The target is a helicase from Pseudomonadota, and the sequence shown may be just one domain of it. The site is mostly helical, with a little strand and loop, and mixes hydrophobic side chains with lysines and arginines.

Target sequence: MLKFKFLLWALAQMLQRKIKHSPDCAQYVGAKRLLFQIRTASGAGRHYVIENGAIQSFAGLSPNAQFTLSFTNAAKGFSILSAKDAQAAFIRGVGSKDLTISGDFREVMWFQGLTAFLQPPKIVSPYDRTAF

The binder is an antibody Fv, starting from these heavy and light chains: VH: EVKLQESGPSLVKPSQTLSLTCSVTGDSIKSDGWSWIRQFPGNRLEYMGFVDYDGDTYYNPSLKSRISITRDTSKNQYYLDLNSVTTEDTAVYYCANGGLDYWGQGTTVTVSS VL: DIELTQSPATLSVTPGNSVSISCRASQSVEYGYLLAMLFWYQQKSHESPRLLIKYGSDLESGIPSRFSGSGSGTDFTLSINSVETEDLAVYFCQQGLTYNKTFGGGTKLEIK

Folding the sequences together gives this model.
Amino acid sequence: MLKFKFLLWALAQMLQRKIKHSPDCAQYVGAKRLLFQIRTASGAGRHYVIENGAIQSFAGLSPNAQFTLSFTNAAKGFSILSAKDAQAAFIRGVGSKDLTISGDFREVMWFQGLTAFLQPPKIVSPYDRTAF
Amino acid sequence: EVKLQESGPSLVKPSQTLSLTCSVTGDSIKSDGWSWIRQFPGNRLEYMGFVDYDGDTYYNPSLKSRISITRDTSKNQYYLDLNSVTTEDTAVYYCANGGLDYWGQGTTVTVSS
Amino acid sequence: DIELTQSPATLSVTPGNSVSISCRASQSVEYGYLLAMLFWYQQKSHESPRLLIKYGSDLESGIPSRFSGSGSGTDFTLSINSVETEDLAVYFCQQGLTYNKTFGGGTKLEIK
């Protein structure tokens, strides 16, 4: 769905902008090297590369991803990723099986720490704001 | 280095279909979304639509009944078809990536009898 | 559609002076509180548009630092400090918040 695809793209942009404008975030990232991906069960997704103090995203999946966040569908993925309290939403998503996490657990925890720099974001779909 | 180049006819008769090709070099078209934009005489820019990395299409509502954007990942090309053109479709046509970071040089299309 | 209104339509300036161009959106172009989906382009005669400013204020790589962007929500400004003769161009704002992206009407910068 376009909302979910846009959010996956926007995630990299928001994190990159945060790294650029927050010294604490830049220090947290440091010399980190990480490849991860976010997808739906049907296969739609993006992979992300953190390297050289920056984050980039790329269309599609990578066989080299160190962890994968997999959502049952795009609507569930959008709901969890755009939640005001991201950590609580991830926990509930795992418990309800709307989110499956696979791969290196230590890297997932590091990533949760990175996303904390976006808190408290009010991440909304552009289409929700344009539906007035 | 990503480069985009438009190609196609420079003159199209009214009621015909305008068909343009954008050739992309320096990256795979599967790695991004790809847009068509046109610029009318007098400088006004109009976003026409795009095809995303999964092949899904999104069109300007004003063109929805007449526009088709397709791609051929094996040729690393994407295409614009605009049906039933009139003289009001005379413009410079640009291809660009989804984020509009990279633009082609543009190709002038005149619709005239 | 989100309508973008640029002002002025034409600006005439002596080299070395500074100018500002306004872009006003009919509704907010903010994605969350972190991304103003507002972009500025320069188009010189017989060229395609060139990206100058991303997200309202972020200078694109390779663009001279005399260009800057500011603003939020619905009101944005492109500033050119110490205009040079090579800055003769038309300048456009563009919103990328909606899939049907829209452009401002353009501002023609003329050099006296």

Numbering is sequential along each chain. Binder residues are marked heavy or light, and all others belong to the target. Every structure and outcome here is a prediction model's reading of the interface, with nothing measured in a lab.

## Mutant 1: light 30

Problem: What happens on changing light glutamate 30 to aspartate, in CDR-L1?

Solution: The calculation strongly disfavors it. Light Glu30 has no steady hold on the target, yet shortening it by one carbon leaves no reliably predicted complex. The contacts do not explain this, and the starting design remains the running best.

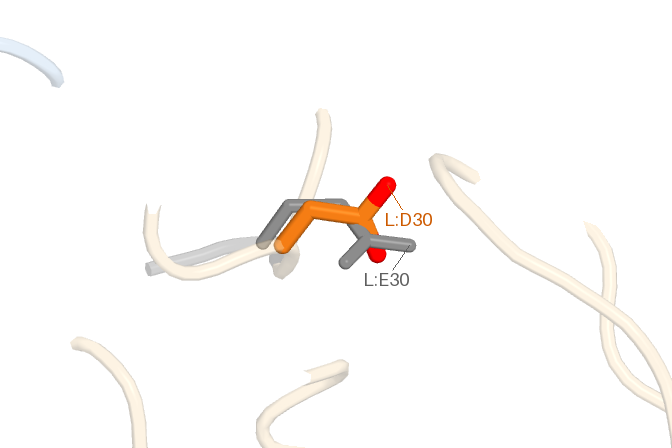
Light glutamate 30 to aspartate, overlaid on the earlier pose, with the old side chain gray, the new one orange and no target residue (blue in these close-ups) near enough to draw. Each close-up shows one of several predicted models, with close polar atoms joined by dashes; the text follows the consensus of the predictions, so the two can differ.

## Mutant 2: light 31

Problem: How does light tyrosine 31 to glutamate, in CDR-L1, fare?

Solution: It is heavily disfavored and is dropped. Light Tyr31 lies against the target's Phe6, Ala10 and Met14, while the mutant cannot be placed with confidence. A charged carboxylate is probably a poor substitute for a ring on this hydrophobic helix face.

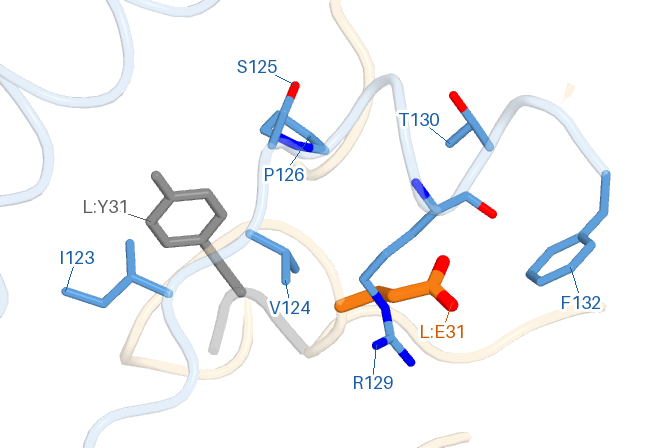
Light tyrosine 31 to glutamate, overlaid on the earlier pose, with target residues including Ile123, Val124, Pro126 and Arg129.

## Mutant 3: light 99

Problem: What comes of light tyrosine 99 to isoleucine, in CDR-L3?

Solution: The calculation is essentially indifferent, so the running best stands. Both side chains touch the target's Leu2, suggesting that this contact needs only a nonpolar surface. Elsewhere, heavy Tyr53 gains a hydrogen bond to the Gly45 backbone, and heavy Tyr58 loses Leu2.

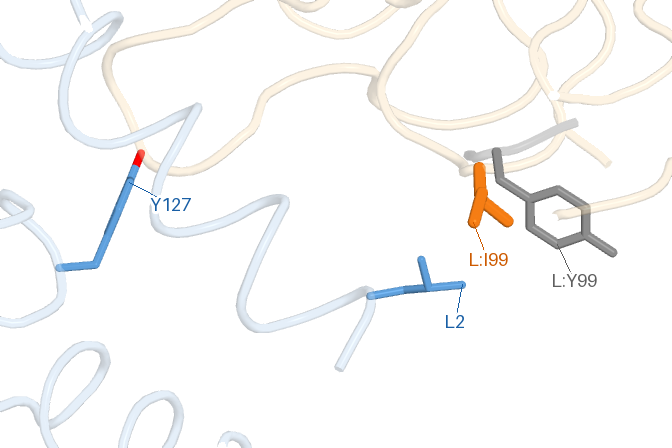
Light tyrosine 99 to isoleucine, with target Leu2 and Tyr127.

## Mutant 4: light 35

Problem: What is the effect of light leucine 35 to tyrosine, in CDR-L1?

Solution: This edit is strongly disfavored and is set aside. Light Leu35 nestles against the target's Gln13 and Met14, and with tyrosine no dependable pose emerges. The longer, rigid ring may not fit the space that leucine fills.

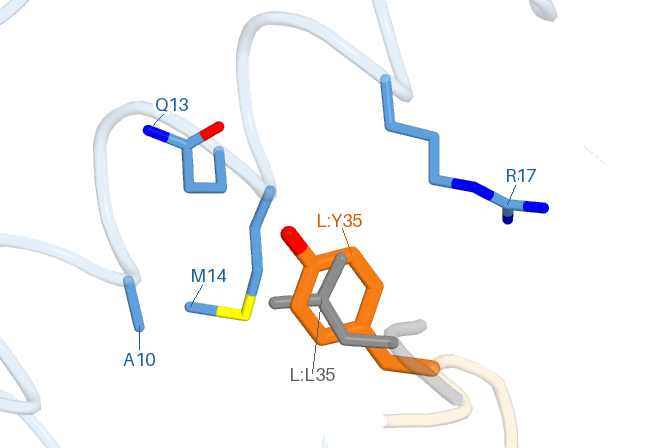
Light leucine 35 to tyrosine, overlaid on the earlier pose, with target Ala10, Gln13, Met14 and Arg17.

## Mutant 5: light 35

Problem: What about light leucine 35 to proline?

Solution: Proline is also disfavored by a wide margin and is discarded. The packing against Gln13 and Met14 gives way to an uncertain pose. Proline has less reach and constrains the backbone, so together with tyrosine it suggests that leucine's particular shape matters here.

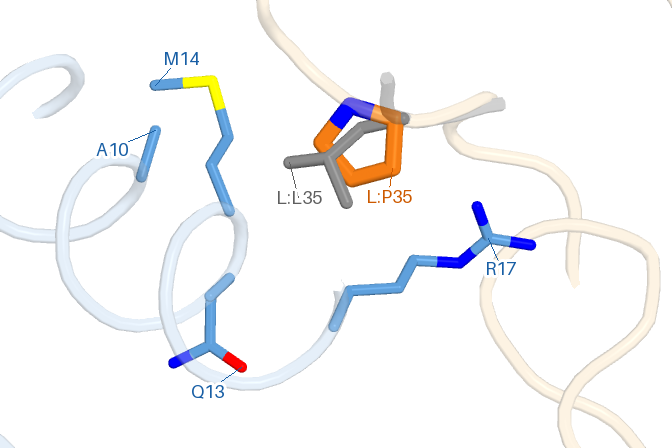
Light leucine 35 to proline, overlaid on the earlier pose, with target Ala10, Gln13, Met14 and Arg17.

## Mutant 6: light 99

Problem: How does light tyrosine 99 to phenylalanine compare?

Solution: The calculation favors it, and it becomes the running best. Where tyrosine meets only the target's Leu2, light Phe99 also reaches Lys3 and Phe6. Heavy Phe50 picks up Leu2 as heavy Tyr58 lets go. Losing the hydroxyl plausibly lets the ring settle into nonpolar surroundings, covering surface that isoleucine does not reach.

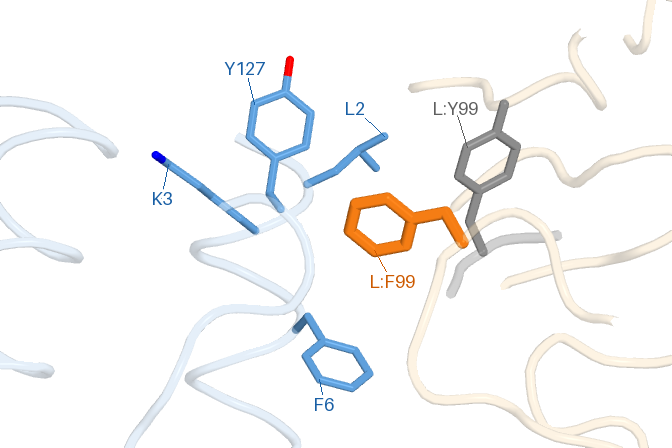
Light tyrosine 99 to phenylalanine, with target Leu2, Lys3, Phe6 and Tyr127.

## Mutant 7: light 32

Problem: What follows from light glycine 32 to phenylalanine, in CDR-L1?

Solution: The result is about level with the running best, and the edit is not kept. Glycine only grazes the target's Met14, whereas the ring rests on Leu7, Met14 and Ser82, and light Tyr31 also gains Leu7. However, light Leu34 loses its backbone hydrogen bond to Arg17, which may offset the added packing.

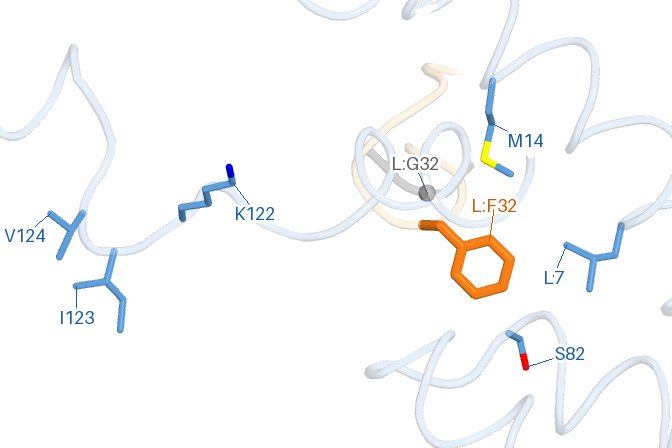
Light glycine 32 to phenylalanine, with target residues including Leu7, Met14 and Ser82.

## Mutant 8: heavy 54, light 35 and 57

Problem: How do heavy aspartate 54 to threonine (CDR-H2), light leucine 35 to asparagine (CDR-L1) and light serine 57 to threonine (CDR-L2) fare together?

Solution: The set is strongly disfavored and is dropped. Beforehand, heavy Asp54 forms a salt bridge with the target's Lys5, light Leu35 contacts Trp9, Gln13 and Met14, and light Ser57 brushes Arg17. The mutant has no trustworthy pose. Losing a charge pair or making a hydrophobic contact polar could each hurt, but the edits cannot be judged separately.

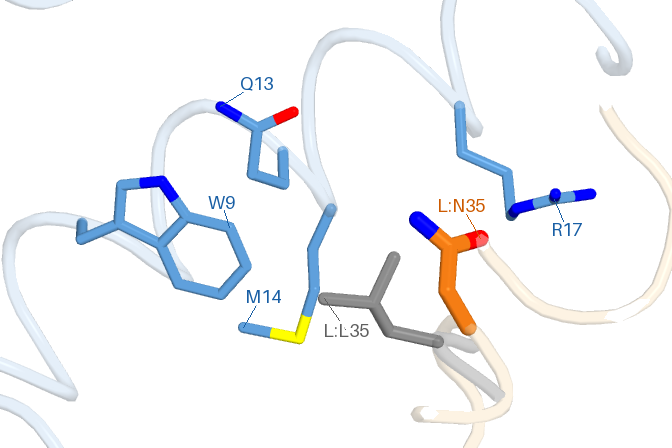
Light leucine 35 to asparagine, overlaid on the earlier pose, with target Trp9, Gln13, Met14 and Arg17.

## Mutant 9: heavy 54

Problem: What does heavy aspartate 54 to lysine do?

Solution: The calculation disfavors it sharply, leaving the running best unchanged. Heavy Asp54 lies against the target's Lys5 and pairs with its charge, and the mutant cannot be positioned reliably. The reversal probably trades attraction for repulsion.

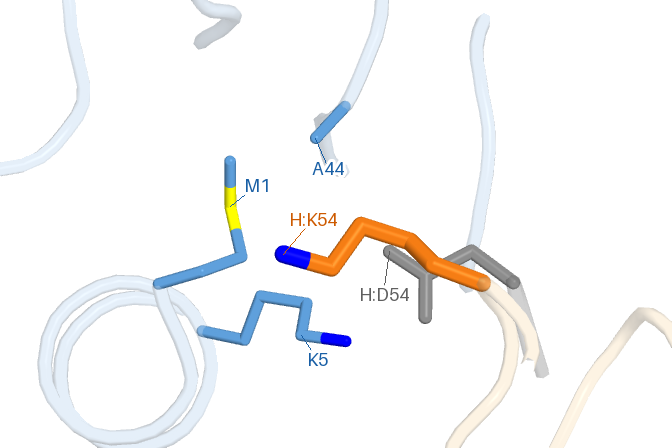
Heavy aspartate 54 to lysine, overlaid on the earlier pose, with target Met1, Lys5 and Ala44.

## Mutant 10: heavy 52

Problem: What results from heavy aspartate 52 to tyrosine, in CDR-H2?

Solution: This mutant is favored and takes over as the running best. A salt bridge to the target's Lys5 becomes ring packing against the same lysine. Heavy Asp32 gains a salt bridge to Arg46, light Tyr33 gains Leu118, and light Leu35 trades Trp9 for Ala10, while heavy Tyr53 leaves Lys5. With heavy Asp54 and Asp56 available to balance the lysine's charge, covering its hydrocarbon stem may be worth more than another carboxylate.

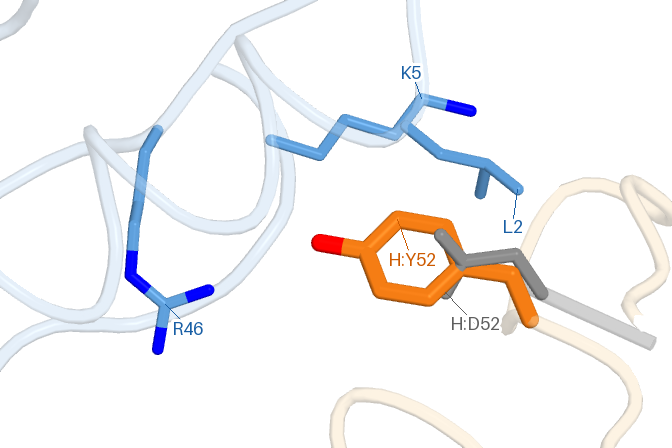
Heavy aspartate 52 to tyrosine, with target Leu2, Lys5 and Arg46.

## Mutant 11: heavy 32 and 53, light 31

Problem: What happens with heavy aspartate 32 to phenylalanine (CDR-H1), heavy tyrosine 53 to tryptophan (CDR-H2) and light tyrosine 31 to isoleucine (CDR-L1)?

Solution: The combination is heavily disfavored and is not kept. Heavy Phe32 gives up the Arg46 salt bridge to touch Phe6 and Trp9. Heavy Trp53 adds Lys5 and Arg46 to the existing Ala59 contact. Light Ile31 keeps Phe6 but loses Ala10 and Met14, and light Leu34 also loses Met14. The new aromatic packing apparently fails to repay these losses, though no single edit can be blamed.

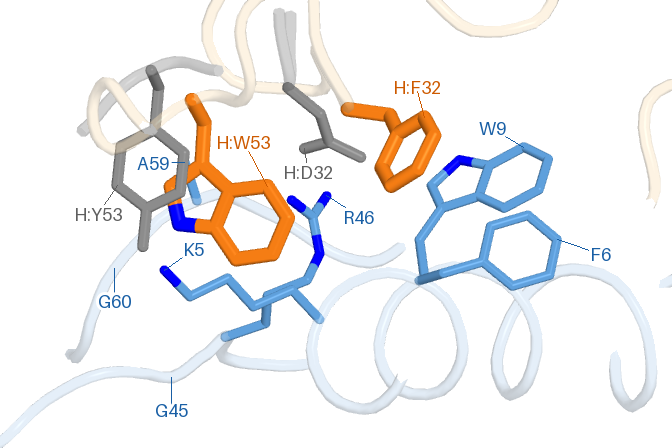
Heavy tyrosine 53 to tryptophan and heavy aspartate 32 to phenylalanine, with target residues including Lys5, Phe6, Trp9, Arg46 and Ala59.

## Mutant 12: light 55

Problem: How is light tyrosine 55 to lysine, in CDR-L2, received?

Solution: It is strongly disfavored, so the tyrosine stays. Light Tyr55 lies against the target's Trp9, Gln13 and Arg17 and hydrogen-bonds to Gln13. With lysine the pose is uncertain, perhaps because the flat ring is gone and a positive charge arrives near Arg17.

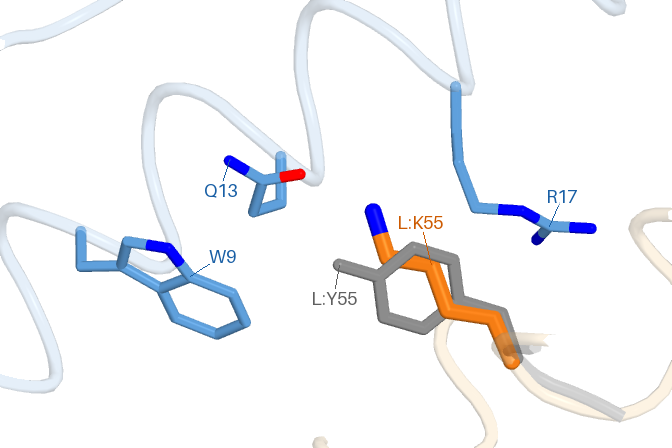
Light tyrosine 55 to lysine, overlaid on the earlier pose, with target Trp9, Gln13 and Arg17.

## Mutant 13: light 32, 33 and 57

Problem: What comes of combining light glycine 32 to phenylalanine, light tyrosine 33 to glutamate (both CDR-L1) and light serine 57 to aspartate (CDR-L2)?

Solution: The calculation favors the trio, and all three enter the running best. Light Phe32 meets the target's Ser82, where glycine has no stable contact. Light Asp57 turns a hydrogen bond with Arg17 into a salt bridge. Light Glu33 holds nothing steadily, giving up tyrosine's packing on Leu118 to Pro120 and its hydrogen bonds to Lys18 and the nearby backbone.

Elsewhere, heavy Tyr52 gains Leu2 and light Tyr31 gains Leu7, while light Leu34 loses its Arg17 hydrogen bond and light Leu35 loses Ala10 and Gln13. Added negative charge may suit this basic site. Light Phe32 alone made little difference in an earlier design, but the credit here cannot be divided.

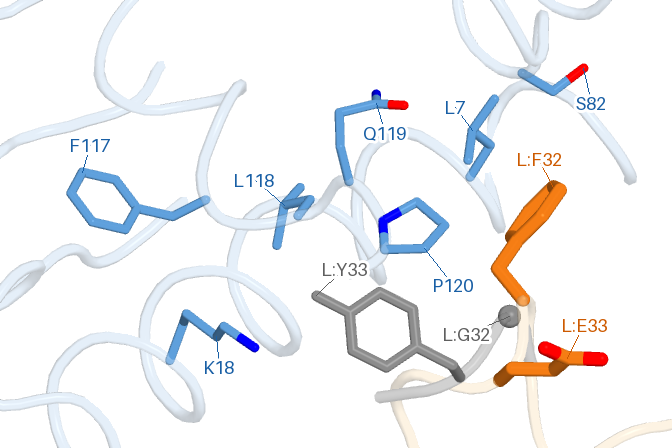
Light tyrosine 33 to glutamate and light glycine 32 to phenylalanine, with target residues including Leu7, Lys18, Ser82, Leu118 and Pro120.

## Mutant 14: heavy 58, light 33 and 36

Problem: How do heavy tyrosine 58 to aspartate (CDR-H2), light glutamate 33 to aspartate and light alanine 36 to proline (both CDR-L1) fare together?

Solution: They are disfavored by a large margin and are dropped. Heavy position 58 loses a faint touch on the target's Leu2, light position 33 still has no stable partner, and light Pro36 newly meets Arg17. Light Leu34 and Tyr55 gain backbone hydrogen bonds to Arg17, and light Leu35 regains Gln13. However, heavy Asp32 loses its Arg46 salt bridge and light Phe99 loses Lys3. These distant losses may matter, but the contacts single out no edit.

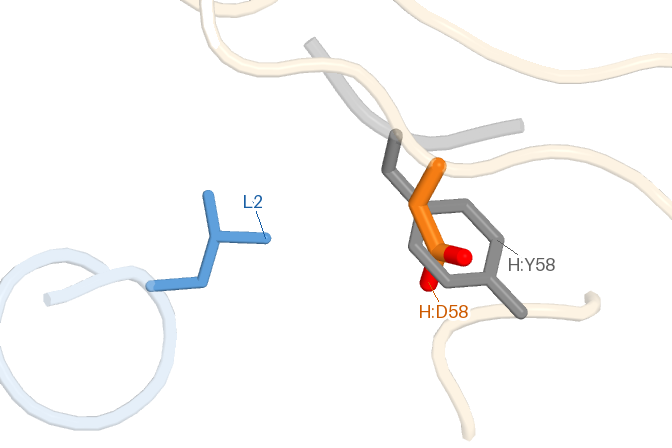
Heavy tyrosine 58 to aspartate, with target Leu2.

## What the target wants

The overall best is mutant 13, which the calculation strongly favors over the start and models with a confident interface. It carries heavy Tyr52 and light Phe32, Glu33, Asp57 and Phe99.

Final design: VH: EVKLQESGPSLVKPSQTLSLTCSVTGDSIKSDGWSWIRQFPGNRLEYMGFVYYDGDTYYNPSLKSRISITRDTSKNQYYLDLNSVTTEDTAVYYCANGGLDYWGQGTTVTVSS VL: DIELTQSPATLSVTPGNSVSISCRASQSVEYFELLAMLFWYQQKSHESPRLLIKYGDDLESGIPSRFSGSGSGTDFTLSINSVETEDLAVYFCQQGLTFNKTFGGGTKLEIK

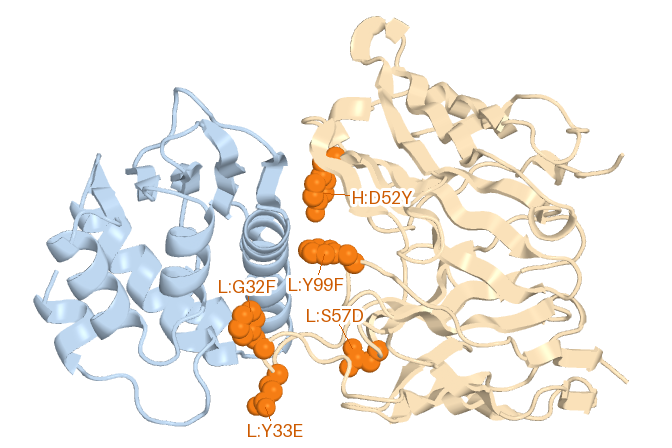
The whole final complex, with the target pale blue, the binder pale orange and side chains that differ from the start as orange spheres.

The predictions favor aromatic and aliphatic cover for the target's first helix. Light Phe99 and heavy Phe50 and Tyr52 gather around Leu2. Light Tyr31, Leu34, Leu35 and Met37 together cover Phe6, Leu7, Trp9, Ala10 and Met14, and light Tyr55 supplies a ring for Trp9 and a hydrogen bond for Gln13.

Around that core, they favor acids facing the target's basic residues: heavy Asp54 and Asp56 at Lys5, heavy Asp32 at Arg46, light Asp57 and Asp58 at Arg17, and light Asp58 also at Lys20. At heavy 52, though, a ring against Lys5 is preferred to another acid.

They disfavor lysine at heavy 54 or light 55, glutamate at light 31, tyrosine or proline at light 35, and even aspartate for the seemingly idle light Glu30. Added contacts alone do not ensure better predicted binding, so weigh each against what the rest of the interface loses.